User: A methionine at the very tip of the chain marks the site on this target, a bacterial VOC domain-containing protein.

The target is: MLDHIEIHVSDFKRSRTFYLSALAAVGCVPRKELATGVGFGSSEPDDAGDPGGEFWIHQGTPSTPRVHVAFRARSRAEVDAFHRAALAAGGRDNGGPGLRPQYHANYYGAFVLDPDGYNVEAVCHRAA

The starting minibinder is: MRFSDLSEEEKRELRKLAAELSGAKGDRAIYVRNEKYAGKPPEEALEAARKIVKKFPDVKEVANASVDGRPAKIYALGDIYFPVVS

Folding the sequences together gives this model.
Amino acid sequence: MLDHIEIHVSDFKRSRTFYLSALAAVGCVPRKELATGVGFGSSEPDDAGDPGGEFWIHQGTPSTPRVHVAFRARSRAEVDAFHRAALAAGGRDNGGPGLRPQYHANYYGAFVLDPDGYNVEAVCHRAA
Amino acid sequence: MRFSDLSEEEKRELRKLAAELSGAKGDRAIYVRNEKYAGKPPEEALEAARKIVKKFPDVKEVANASVDGRPAKIYALGDIYFPVVS
């Protein structure tokens, strides 16, 4: 399936700081660092897969439109923590943690705009 | 053909395809996960995605990606996101 996605950010150092904080809440840490890019992935690798991780940011021109990226959380508490951490790191609120039953009964998600206006989501599909 | 020319039913079919390609529940986002997906999209779905890029001039390339070790691009057609494998 999807191994990784790479987005472009206008200010790599600023966005690295944002994602470092926000993604830690859902168990994602830097896996590989480059001069103008970083790959994030699980802190608990379960195979001999790509050491660079599943989500990359690189210095460059942000896409038009800004692609919407969602991170699956293991619990609703992780969704809550993601929202708090992303806002504290300078993100803009785009939908607080809560159920979205229009998607399905257990859909619990939160949305934050990153420094470039990318809509970043954490979502838990598990029952409470 | 343009995305805006599609009926609501045709848009629904595209959203179903996008969800199948991503192995996720929402057709409005690209999921980045540390959990394994239940399955792989069928080759028919991968081919359908390639045809969409050729058919709609208003499709936009929005990210680089990789699918099962194969280079891919993420495209947006309206608010629908989907990978296209090279």
């Amino acid at each position: 399936m999807l191994d990784h996605i790479e987005i472009h950010v206008s200010d790599f150092k600023r966005s690295r700081t944002f994602y470092l904080s926000a993604l830690a809440a859902v168990g994602c840490v830097p896996r590989k660092e480059l001069a103008t890019g970083v790959g994030f992935g699980s802190s608990e690798p379960d195979d001999a897969g790509d050491p660079g991780g599943e989500f990359w940011i690189h210095q460059g021109t942000p896409s038009t439109p800004r692609v919407h990226v969602a991170f699956r959380a293991r619990s609703r508490a992780e969704v809550d923590a993601f929202h708090r951490a992303a806002l504290a790191a300078g993100g803009r609120d785009n939908g607080g943690p809560g159920l979205r039953p229009q998607y399905h009964a257990n859909y619990y998600g939160a949305f934050v705009l990153d420094p470039d206006g990318y809509n970043v989501e954490a979502v838990c599909h598990r029952a409470a | 053909m343009r995305f805006s020319d599609l009926s609501e039913e045709e848009k629904r079919e595209l959203r179903k395809l996008a969800a199948e390609l991503s192995g996720a529940k929402g057709d409005r986002a690209i999921y980045v996960r540390n959990e394994k997906y239940a399955g792989k999209p069928p080759e028919e779905a991968l081919e359908a995605a390639r045809k969409i890029v050729k058919k709609f001039p208003d499709v936009k390339e929005v990210a680089n990606a990789s699918v099962d070790g194969r280079p891919a691009k993420i495209y947006a057609l309206g608010d629908i996101y989907f990978p296209v494998v090279s």

How do they fit together?

Reply: Every structure and every mutation's effect here is computed, not measured. The binder's first strand pairs with the target's D3, H4 and E6, while binder loop residues I30 and V32 make backbone hydrogen bonds to the target's H68 and A70. The binder's Y37, P41, V67 and D68 gather around that terminal methionine, M1.

User: What do the binder mutations I30Q, N64T and A65H do?

Reply: Besides its backbone bonds, I30 rests on target I5. N64 pairs with target E6, and A65 grazes target L2, H4 and I5. The variant is predicted to impair binding severely, leaving no reliable pose. Losing a hydrophobic contact or crowding the paired strands could be responsible.

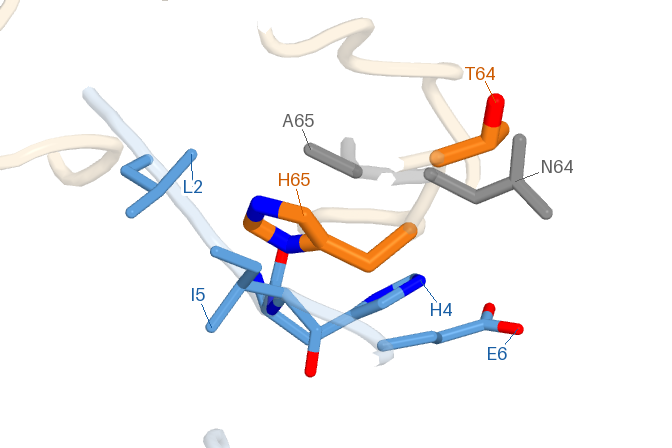
A65H and N64T, overlaid on the earlier pose near target L2, H4, I5 and E6, with old side chains gray, new ones orange and target residues blue. Each close-up shows one of several predicted models, with close polar atoms joined by dashes; the text follows the consensus of the predictions, so the two can differ.

User: And A29G alone?

Reply: A29 leans on target H68. Predicted binding is essentially unchanged, so the starting sequence remains the working design. Glycine hardly reaches H68, and binder Y37 loses contact with target M1, suggesting that neither contact is decisive.

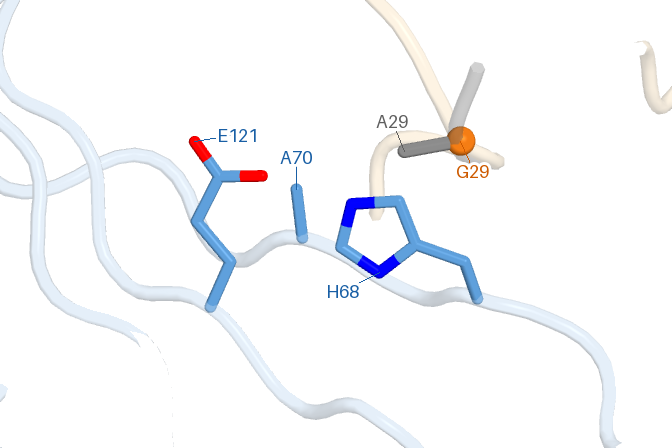
A29G beside target H68, A70 and E121.

User: What about R28M, I30V and A65N?

Reply: R28's backbone bonds to target H68, I30 sits against target I5, and A65 lightly meets the target's first residues. Together the mutations are predicted to impair binding greatly, and the binder cannot be placed with confidence. Valine may cover I5 less well, or asparagine may crowd the strand pairing.

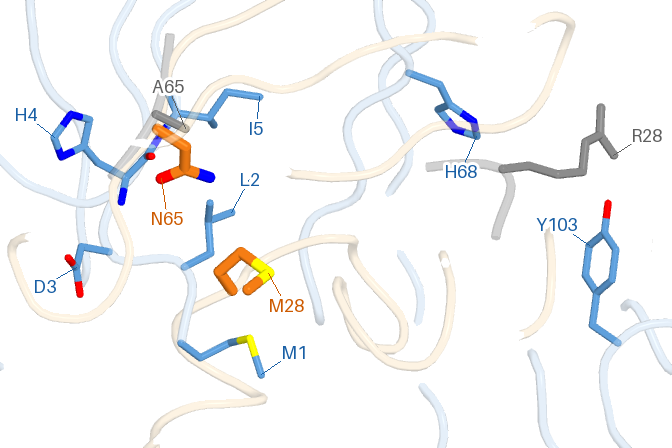
A65N and R28M on the earlier pose, with target M1 through I5, H68 and Y103.

User: How do K25Y, E35P and K54E fare?

Reply: K25 skims target H104 and H125, E35 skims target R72 and R74, and K54 has no lasting contact. This variant is predicted to improve binding and becomes the working design. Y25 hydrogen-bonds to target H104 and lies against H104, Y107 and H125. A ring plausibly suits that aromatic patch better than a flexible lysine, though P35 might also help by stiffening its loop. E54 stays off the target.

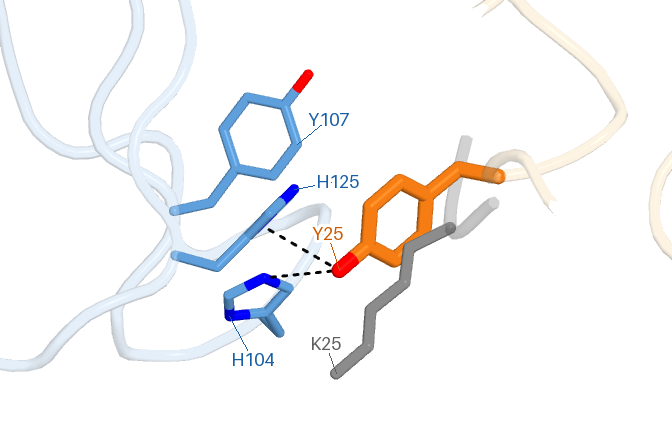
K25Y among target H104, Y107 and H125.

User: From there, P41L, V62Q and A76V?

Reply: P41 touches target M1, V62 fits against target S63, P65 and V67, and A76 just reaches P65. The combination is predicted to impair binding sharply, with no dependable pose. Glutamine may be too long and polar for the proline and valine surface, although the other two mutations also add bulk.

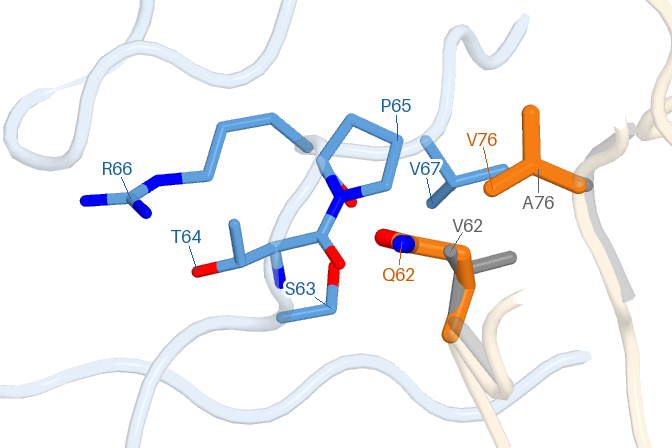
V62Q and A76V superimposed on the earlier pose along target S63 through V67.

User: What happens with A29L, N34Q and R70A?

Reply: A29 contacts target H68, N34 hydrogen-bonds to target R72, and binder R70 has no steady partner on the target. These are predicted to impair binding severely. No convincing complex forms, so crowding by leucine and loss of the R72 bond are only possibilities.

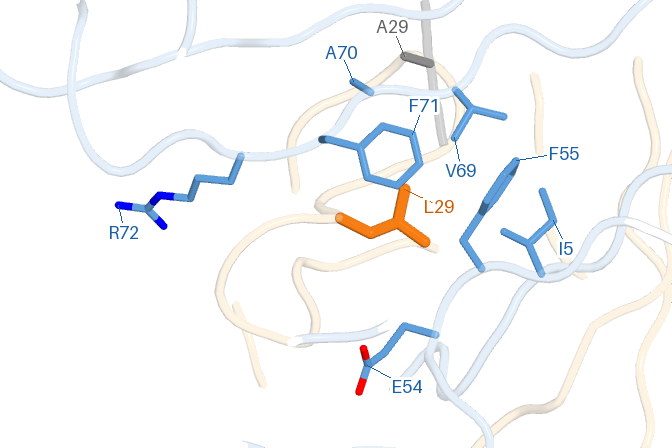
A29L on the earlier pose, with target I5, E54, F55 and V69 through R72.

User: And L21Y, S66Y and V67M?

Reply: L21 and V67 lightly touch the target's N-terminus. S66 pairs its backbone with target D3 and H4 and makes a further hydrogen bond to D3. The variant is predicted to impair binding greatly, and its placement is uncertain. All three side chains grow or lengthen, and tyrosine probably cannot reproduce serine's close fit against D3.

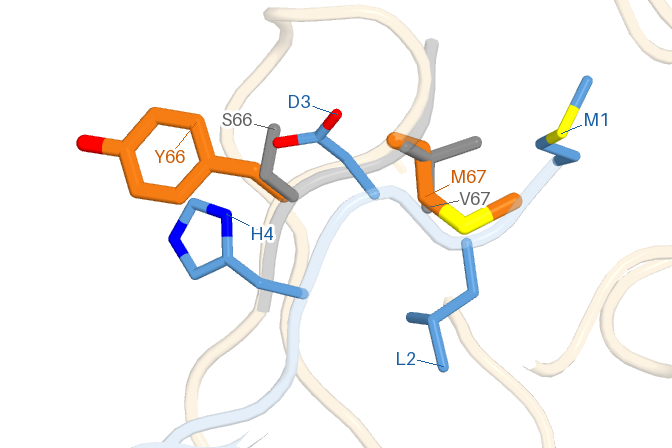
S66Y and V67M beside target M1, L2, D3 and H4.

User: What do A29Y, I30S and K36D give?

Reply: A29 meets target H68, I30 covers target I5 and bonds to H68 and A70, and K36 makes no consistent contact. They are predicted to impair binding heavily. S30 loses the I5 contact and both backbone bonds, Y29 only grazes H68, and D36 only grazes target R72. Isoleucine may hold this loop in register, but the bulky tyrosine could also displace it.

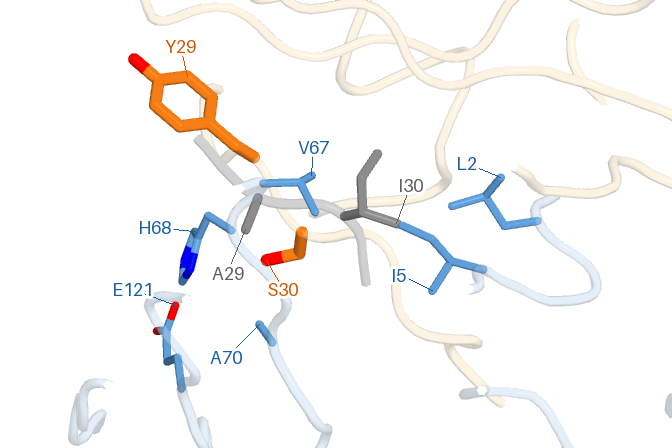
I30S and A29Y near target I5, V67, H68 and A70.

User: How about R33Y, P35E and G39K?

Reply: R33 rests on target S42, P35 skims target R72, and G39 shares a backbone hydrogen bond with target M1. This set is predicted to impair binding. Y33 keeps the S42 contact and E35 gains a salt bridge to R72, but K39 loses the M1 bond, and binder R28 and Y81 lose bonds to target H68. The new charge pair apparently cannot repay those losses.

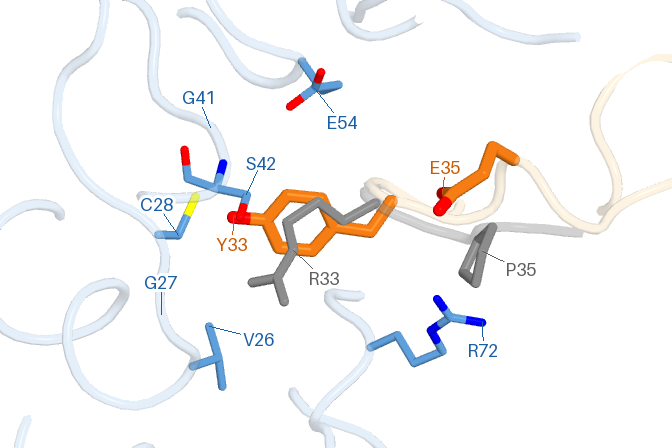
R33Y and P35E with target S42, E54 and R72.

User: What about Y25K, P35E and N64R?

Reply: Y25 lies on target H104, Y107 and H125, P35 is near target R72, and N64 pairs with target E6. The mutations are predicted to impair binding severely, leaving no trustworthy pose. Two undo changes from the earlier gain, so arginine's own effect on the strand cannot be separated out.

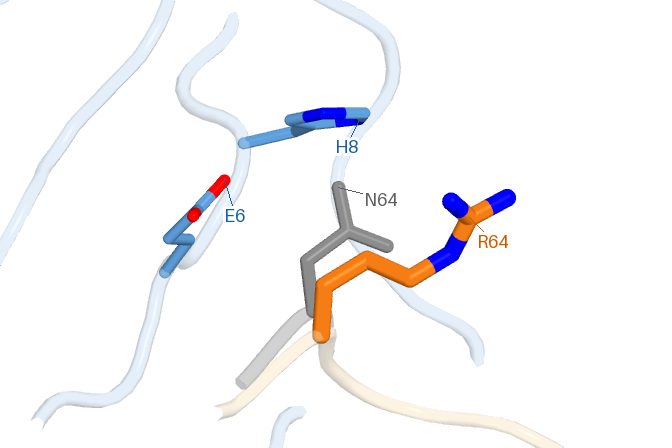
N64R beside target E6 and H8.

User: And A65H by itself?

Reply: A65 makes only glancing contact with target L2, H4 and I5. This single mutation is predicted to impair binding greatly, with no reliable placement. Light contact evidently need not mean spare room: the paired strands may approach closely only with a small residue here. That fits both earlier variants carrying histidine or asparagine at this position.

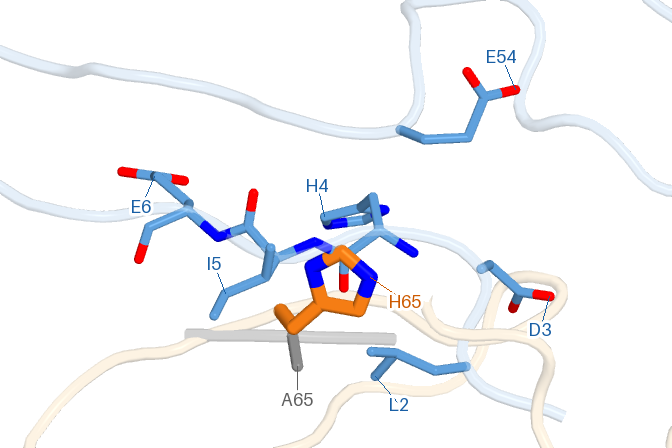
A65H overlaid on the earlier pose, near target L2 through E6 and E54.

User: What comes of Y25A, A63S and S66A?

Reply: Y25 occupies the target's aromatic patch, A63 touches target I5, and S66 bonds to target D3 and H4. The variant is predicted to impair binding sharply, and no clear pose emerges. It removes a ring and the hydroxyl beside D3 while putting a polar group by I5, and any of these could matter.

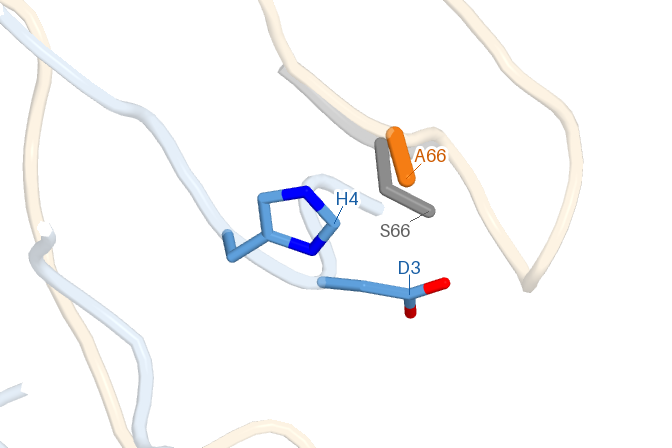
S66A next to target D3 and H4.

User: And A29I, R33Q and N64R?

Reply: The old residues meet target H68, S42 and E6, respectively. Replacing them is predicted to impair binding severely, without a credible complex. Every variant that enlarges A29 has fared badly, which suggests limited room, but each carries other mutations, and N64R is also a repeat suspect.

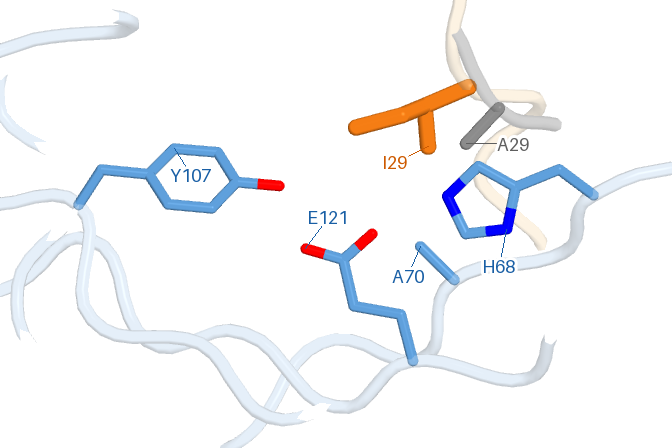
A29I with target H68, A70, Y107 and E121.

User: What does P41A do alone?

Reply: P41 presses against target M1. Alanine is predicted to improve binding, and it joins the working design. A41 itself only brushes M1, but binder V67 now contacts target L2, and binder D68 regains a hydrogen bond to M1's backbone, despite nearing the like-charged target D3. A smaller, less constrained residue may let the target's N-terminus settle better.

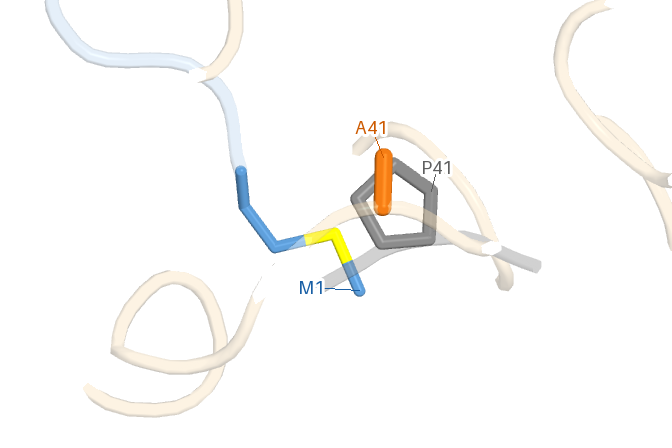
P41A beside target M1.

User: How do D27G, K60L and E61V fare?

Reply: D27 grazes target Y107, K60 lies on target P65, and E61 grazes target S63. The three are predicted to impair binding greatly, and the pose becomes uncertain. Glycine might loosen the loop beside the aromatic patch, or the other two might disturb the approach to the first strand.

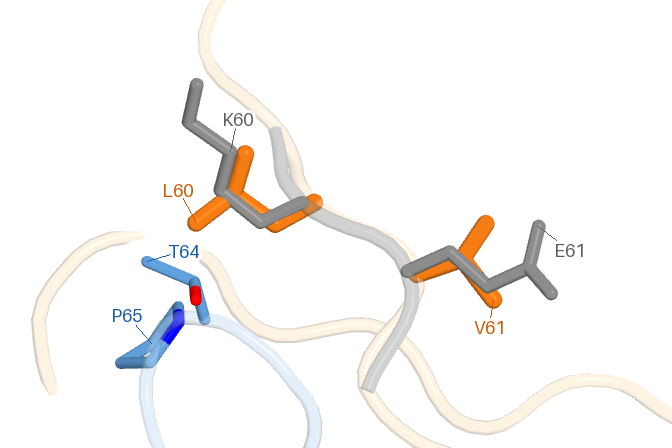
K60L and E61V on the earlier pose beside target T64 and P65.

User: What if K60L and E61V come with A24G instead?

Reply: A24 has no steady contact, while K60 and E61 sit by target P65 and S63. This variant is also predicted to impair binding, though less drastically. L60 and V61 keep similar contacts, and binder Y37 leaves target M1, which does not clearly explain the decline. The comparison hints that D27G contributes to the previous, larger loss.

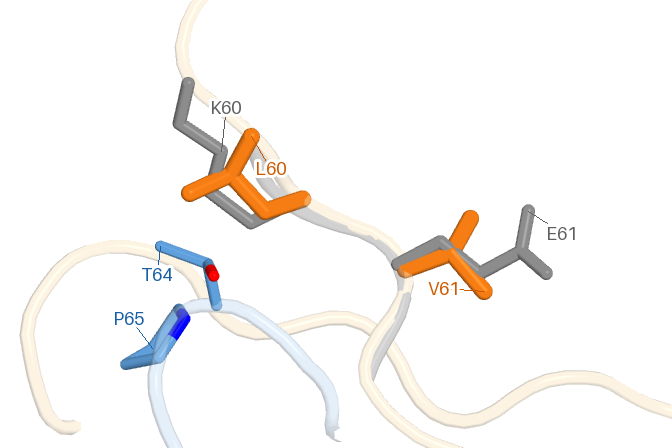
K60L and E61V near target T64 and P65.

User: And E20M, E61V and I80D?

Reply: E20 just reaches target M1, E61 just reaches target S63, and I80 is off the interface. The variant is predicted to improve binding, so all three enter the working design. M20 nestles against M1, while V61 and D80 gain no contacts. Binder L21, D27 and I30 gain packing with target L2, Y107 and V67, respectively, though binder Y31 loses its bond to Y107. Better hydrophobic cover for the N-terminus is a plausible reason, but M20 is not tested alone.

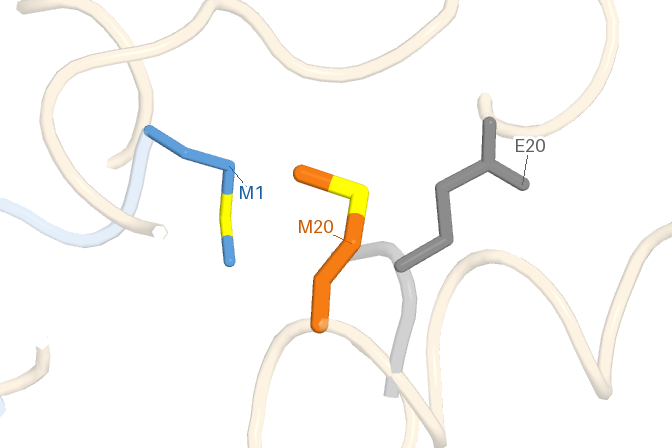
E20M beside target M1.

User: What about E9K, Y25P and D27N?

Reply: E9 has no lasting contact, and Y25 rests on target H104 and H125. D27 touches target Y103 and bonds to Y107, close to the like-charged E121. Predicted binding stays about level, and the working design is kept. N27 hydrogen-bonds to both Y107 and E121, P25 merely skims Y103, and binder A24 now meets Y107. Relieving the repulsion may offset the lost ring, so tyrosine is not indispensable here.

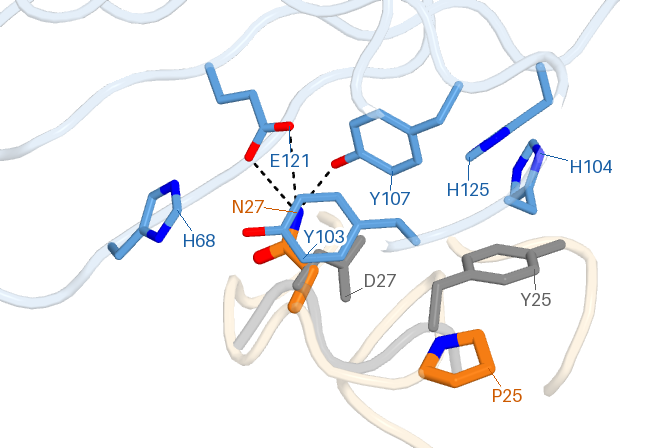
D27N and Y25P among target Y103, H104, Y107, E121 and H125.

User: Which design comes out best, and what does this target want?

Reply: The best carries E20M, K25Y, E35P, P41A, K54E, E61V and I80D. Together they are predicted to improve binding greatly over the start, with a confidently modelled interface.

Its sequence is: MRFSDLSEEEKRELRKLAAMLSGAYGDRAIYVRNPKYAGKAPEEALEAARKIVEKFPDVKVVANASVDGRPAKIYALGDDYFPVVS

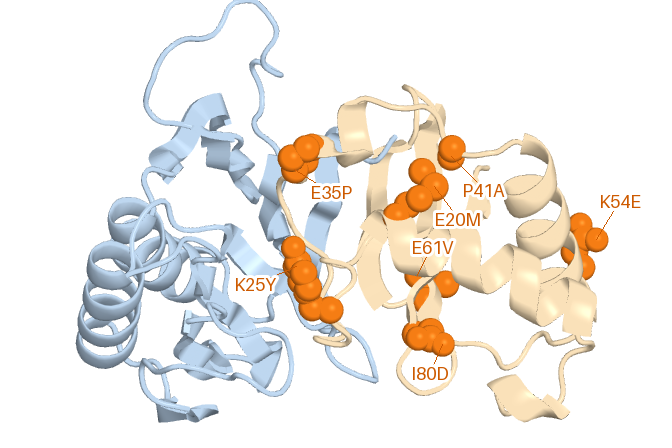
The whole final complex, with the target pale blue, the binder pale orange and side chains that differ from the start as orange spheres.

The predictions favor keeping two stretches of backbone pairing: binder N64 and S66 with target E6, H4 and D3, and binder I30 and V32 with target H68 and A70. Hydrophobic side chains support both, with binder I30 and A63 on target I5, V32 on target F55 and F71, and V62 on target P65 and V67.

Around target M1, they favor methionine at binder position 20, alanine at 41, and intact backbone bonds from G39 and D68. The target's aromatic patch accepts either binder Y25 with D27 or P25 with N27.

They argue most directly against bulk at binder position 65. Less certainly, because the mutations come in groups, they disfavor enlarging 29, putting polar residues at 30 or 62, replacing N64 or S66, and placing glycine at 27.